User: The target is the RNA polymerase sigma factor 70 region 4 type 2 domain-containing protein from a Deltaproteobacteria bacterium.

Target sequence: MTRRRTQPPARARGSAPGQGEDLDELFRRGFRYAMALTHEPDRAADLLQDACVACLSAKAPWRAGYLFRAIRSRFVDQYRRQMLAVVEPIGTEEELAQAGDFAELRNAELLVADIGSLDKALGTLRPEEREVLFLSAVEGYTAQEIAELAGRPRGTILSVIHRARRKLRDLLQPSEAEKTS

Starting minibinder: MKIKINFSDNPQAKEFVEALEKGLGKKGIKRSQRKMLLQMFGRVVDNIDPKDESDYAKEVIEDYEKFKKEFEAEQ

Model: All structures and binding outcomes here are computed predictions, not laboratory measurements.

User: Will the target be bound less tightly after changing binder Gln33 to Tyr?

Model: Yes, less tightly, according to the prediction. Gln33, in helix 2, has no stable partner. Tyr lies against target Met35 and Asp119 and hydrogen-bonds to the latter, but the binder sits differently, perhaps in a poorer arrangement overall. The starting design remains the running best.

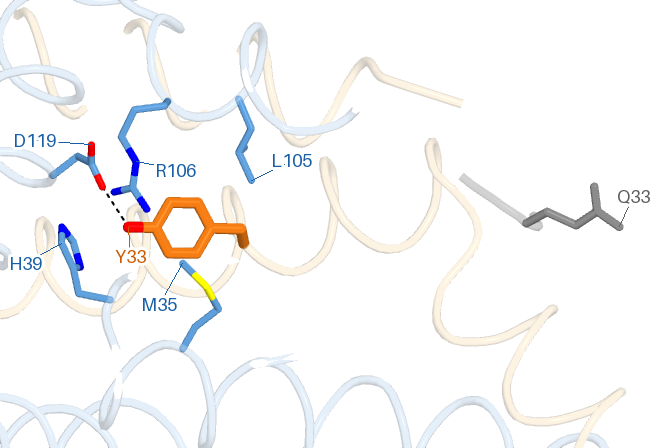
Binder Gln33 to Tyr, with the old side chain gray, the new one orange, and target residues including Met35 and Asp119 blue. The close-ups each come from a single predicted structure, whose polar contacts are dashed; the discussion ignores those that don't recur across predictions.

User: True or false: the Gln12 to Glu candidate would outperform the running best.

Model: False, it is predicted to underperform badly and is dropped. Gln12, in helix 1, rests against target Lys59 and Trp62, hydrogen-bonding to the Lys59 backbone and, through its own backbone, to Trp62. With Glu, the binder cannot be placed reliably. Exchanging an amide's hydrogen-bond donor for a negative charge is a plausible cause.

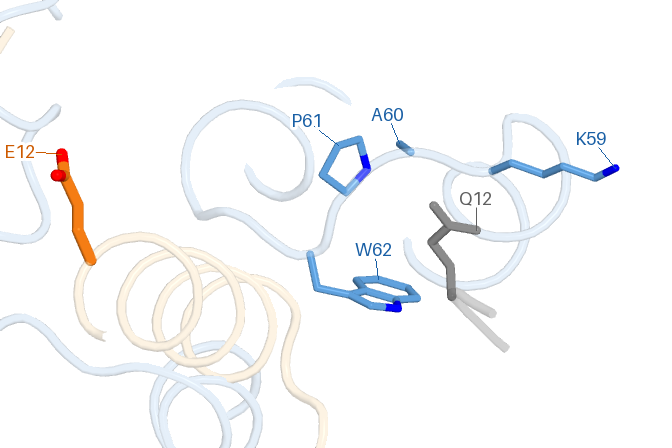
Binder Gln12 to Glu, overlaid on the earlier pose beside target Lys59 and Trp62.

User: Does Asp9 to Glu tend to improve or spoil binding?

Model: It seems to do neither in the prediction. Loop residue Asp9 only grazes target Lys59, while Glu hydrogen-bonds to it through the binder's backbone. That brings no evident advantage, so Asp stays.

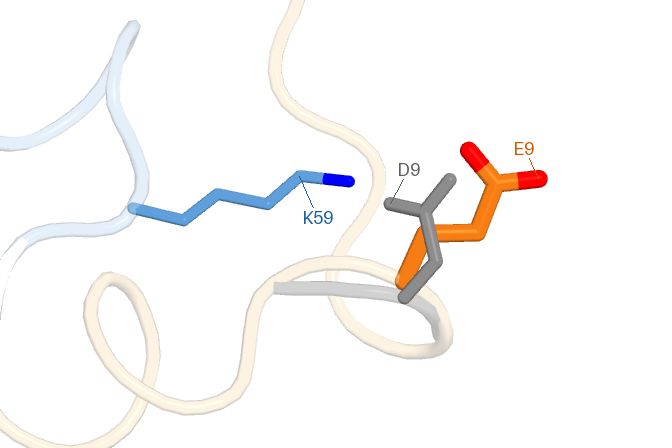
Binder Asp9 to Glu beside target Lys59.

User: Indicate whether Lys26 to Glu raises, lowers, or preserves binding.

Model: It lowers predicted binding sharply. Lys26, in a loop, forms a salt bridge with target Asp24, and the Glu candidate finds no convincing bound arrangement. Reversing the charge probably turns attraction into repulsion. Lys stays.

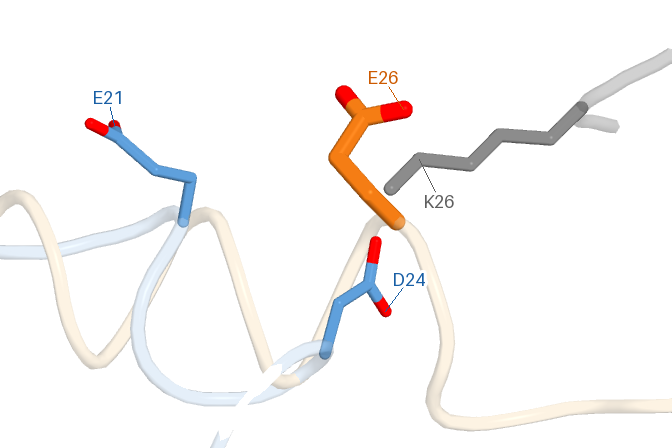
Binder Lys26 to Glu, overlaid on the earlier pose near target Glu21 and Asp24.

User: Will the target be bound less tightly after Leu20 to Ile?

Model: No, about equally tightly, as modelled. Leu20, in helix 1, just brushes target Phe27, and Ile makes no lasting contact. There seems to be little to lose here from swapping similar hydrophobic side chains. Leu is retained.

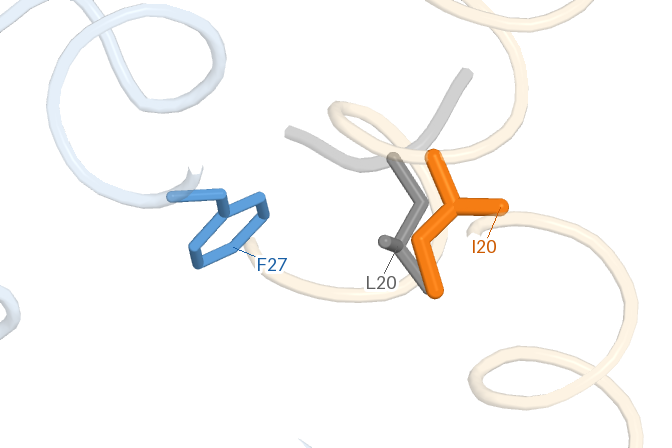
Binder Leu20 to Ile near target Phe27.

User: True or false: the Phe16 to Pro candidate would outperform the running best.

Model: False, its computed binding is far weaker. Phe16 reaches from helix 1 into a hydrophobic patch of target Phe27, Cys52, Leu56 and Trp62. With Pro, no dependable complex emerges. Proline removes the aromatic ring and may also distort the helix, and this candidate cannot separate those effects. Phe stays.

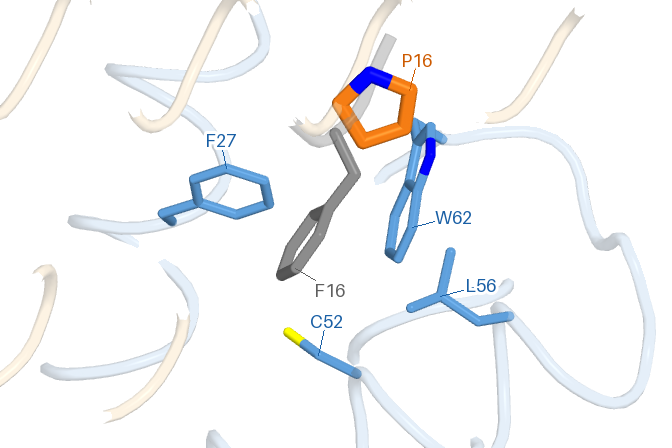
Binder Phe16 to Pro, overlaid on the earlier pose among target Phe27, Cys52, Leu56 and Trp62.

User: Does Asp9 to Gln tend to help or hurt binding?

Model: It is predicted to do neither. Like Glu, Gln turns a glancing contact with target Lys59 into a hydrogen bond from the binder's backbone. Acidic and neutral residues fare alike, suggesting that the charge is dispensable. Asp remains.

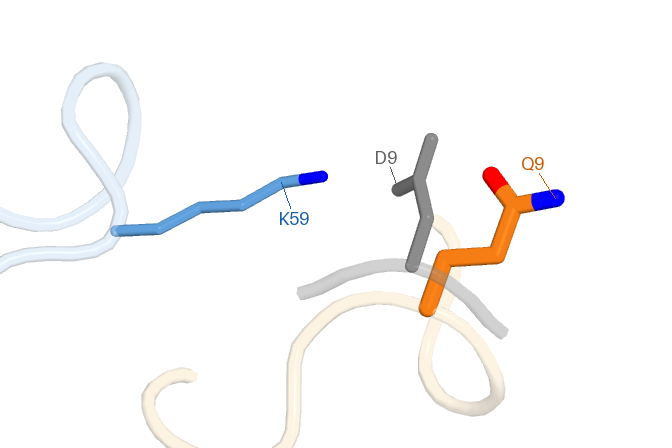
Binder Asp9 to Gln beside target Lys59.

User: Indicate whether Gly23 to Gln raises, lowers, or preserves binding.

Model: It roughly preserves modelled binding. Gly23, in helix 1, scarcely reaches target Asp24. Gln instead meets target Ile115, Leu118 and Asp119, with the binder positioned differently. The alternative arrangement offers no apparent gain, and the replacement is not kept.

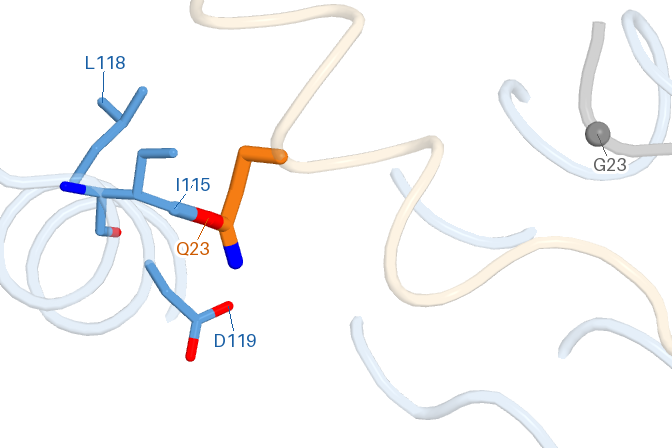
Binder Gly23 to Gln with target Ile115, Leu118 and Asp119.

User: Will the target be bound less tightly after Gly23 to Ile?

Model: No, it is predicted to be bound far more tightly. Where glycine offers almost no surface, Ile nestles against target Asp24 and Phe27. It probably fills a gap and extends the hydrophobic interface, a role that suits polar Gln less well. This candidate becomes the running best.

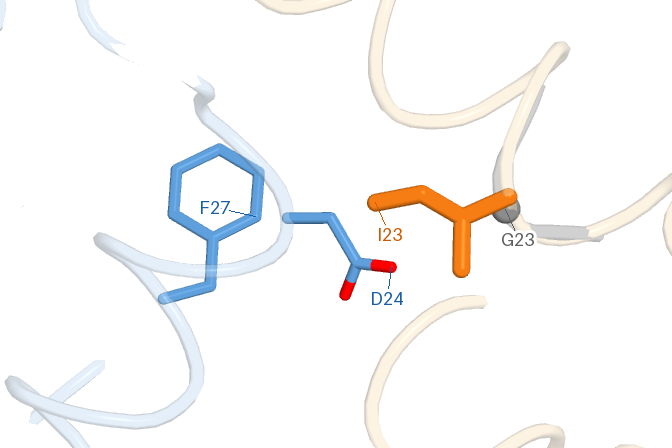
Binder Gly23 to Ile beside target Asp24 and Phe27.

User: True or false: adding Lys26 to Arg would improve on the running best.

Model: False, the two are expected to roughly tie. Arg keeps the salt bridge to target Asp24, though it also lies near the positively charged target Arg28. Together with the Glu result, this suggests that positive charge matters more than exact shape. Lys stays.

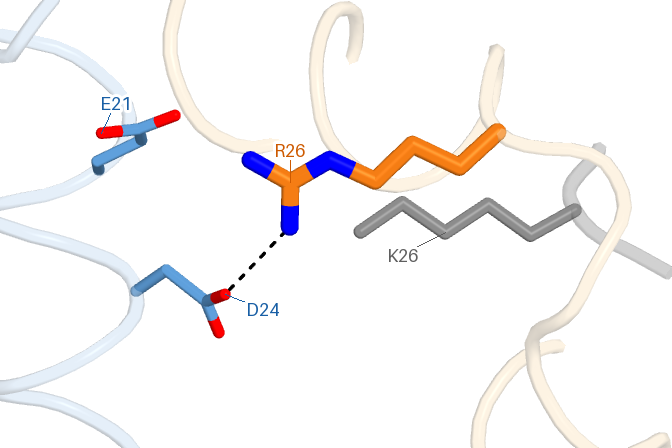
Binder Lys26 to Arg near target Glu21 and Asp24.

User: Does Ile3 to Pro tend to improve or spoil binding?

Model: It tends to spoil predicted binding. Ile3, in the binder's opening loop, lies against target Val53 and Ser57. Pro keeps only the Ser57 contact, and binder Met1 also loses touch with target Ala54. Proline's compact, rigid ring may keep the loop from following this target helix. Ile stays.

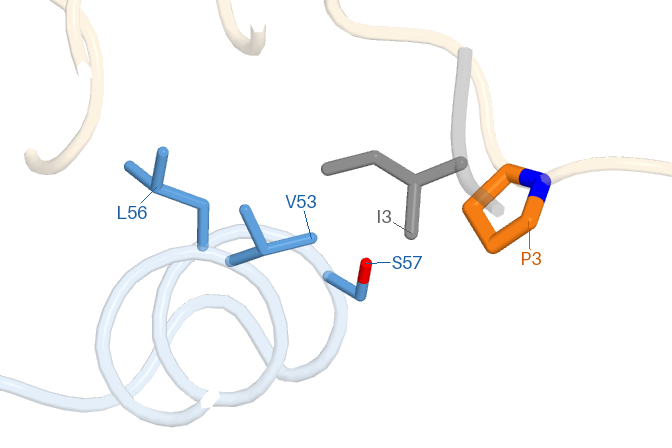
Binder Ile3 to Pro beside target Val53, Leu56 and Ser57.

User: Indicate whether Leu20 to Arg raises, lowers, or preserves binding.

Model: It lowers computed binding. In the running best, Leu20 now leans on target Phe27, whereas Arg finds no steady partner. Elsewhere, binder Met1 leaves target Ala54, while binder Asp9 and Gln12 lose their respective salt bridge and hydrogen bond to target Lys59. New contacts from binder Lys4, Ile5 and Arg43 to target Ser57, Val53 and Asp46, respectively, apparently fail to compensate. Since Ile is tolerated in the starting design, the trouble may be a long, charged side chain beside the hydrophobic patch. Leu stays.

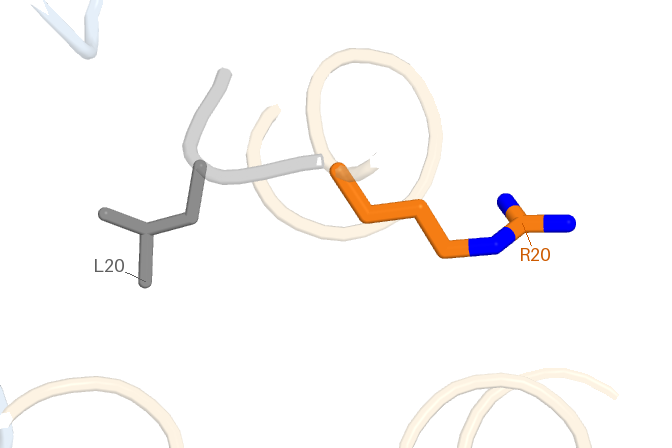
Binder Leu20 to Arg, with no target residue close enough to be drawn.

User: Will the target be bound less tightly after Gln33 to Tyr, now with Ile23 present?

Model: No, more tightly, as modelled. Gln33 only skims target Arg28. Tyr lays its ring against target Arg28 and Leu105 and hydrogen-bonds to both the side chain and backbone of target Asp24. The same replacement hurts the starting design, so Ile23 may hold the binder where Tyr can reach these partners. This candidate becomes the running best.

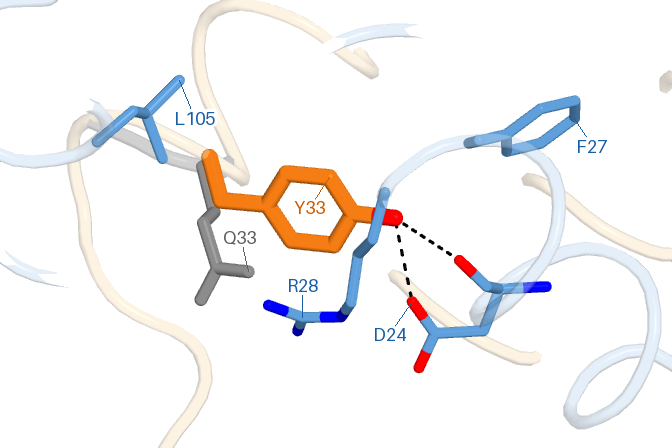
Binder Gln33 to Tyr among target Asp24, Phe27, Arg28 and Leu105.

User: True or false: the Ile5 to Val candidate would outperform the running best.

Model: False, they are about level in predicted binding. Loop residue Ile5 has only marginal contact with target Leu56, and the shorter Val has no consistent contact, so the trimmed carbon probably contributes little. Ile stays.

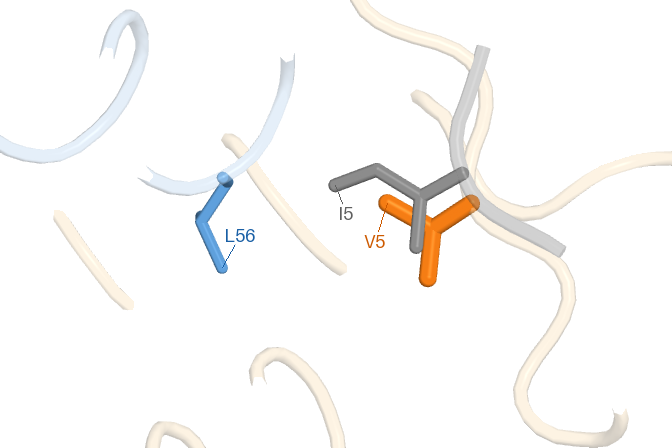
Binder Ile5 to Val near target Leu56.

User: Does Met36 to Ser tend to improve or spoil binding?

Model: It is predicted to spoil it severely. Met36, in helix 2, fits among target Phe31, Ala45, Leu48 and Phe102, while Ser hardly reaches Ala45. Binder Met40 also shifts from target Phe27 to Cys52. Small, polar serine probably leaves a hydrophobic pocket unfilled. Met stays.

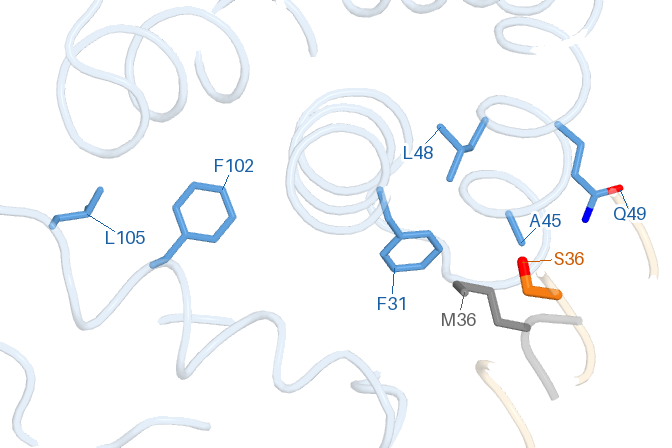
Binder Met36 to Ser among target Phe31, Ala45, Leu48 and Phe102.

User: Which design is best overall?

Model: The candidate carrying Gly23 to Ile and Gln33 to Tyr, which is predicted to bind far better than the start.

Final sequence: MKIKINFSDNPQAKEFVEALEKILGKKGIKRSYRKMLLQMFGRVVDNIDPKDESDYAKEVIEDYEKFKKEFEAEQ

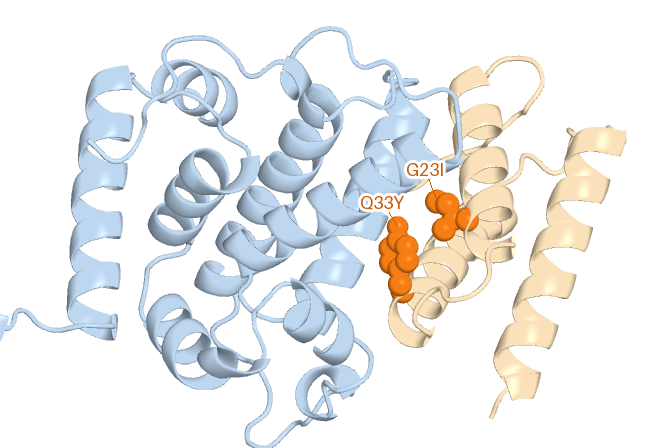
The final complex, with the target pale blue, the binder pale orange, and binder Ile23 and Tyr33 as orange spheres.

User: What does this target want from a binder?

Model: The predictions favor substantial hydrophobic side chains on both binder helices: Phe16 against target Leu56 and Trp62, Leu20 and Ile23 beside target Phe27, and Met36 in the pocket around target Phe31. Binder Ile3 extends the interface to target Val53.

Around these, they favor an amide at binder position 12 for the target Lys59 backbone, a positive charge at 26 for target Asp24, and, with Ile23 present, Tyr at 33. Binder Gln39 and Arg43 also pair with target Gln49 and Asp50, though no replacement tests them. Binder positions 5 and 9 tolerate the modest changes tried.

They disfavor Glu at binder positions 12 or 26, Pro at 3 or 16, Arg at 20, and a small polar residue at 36.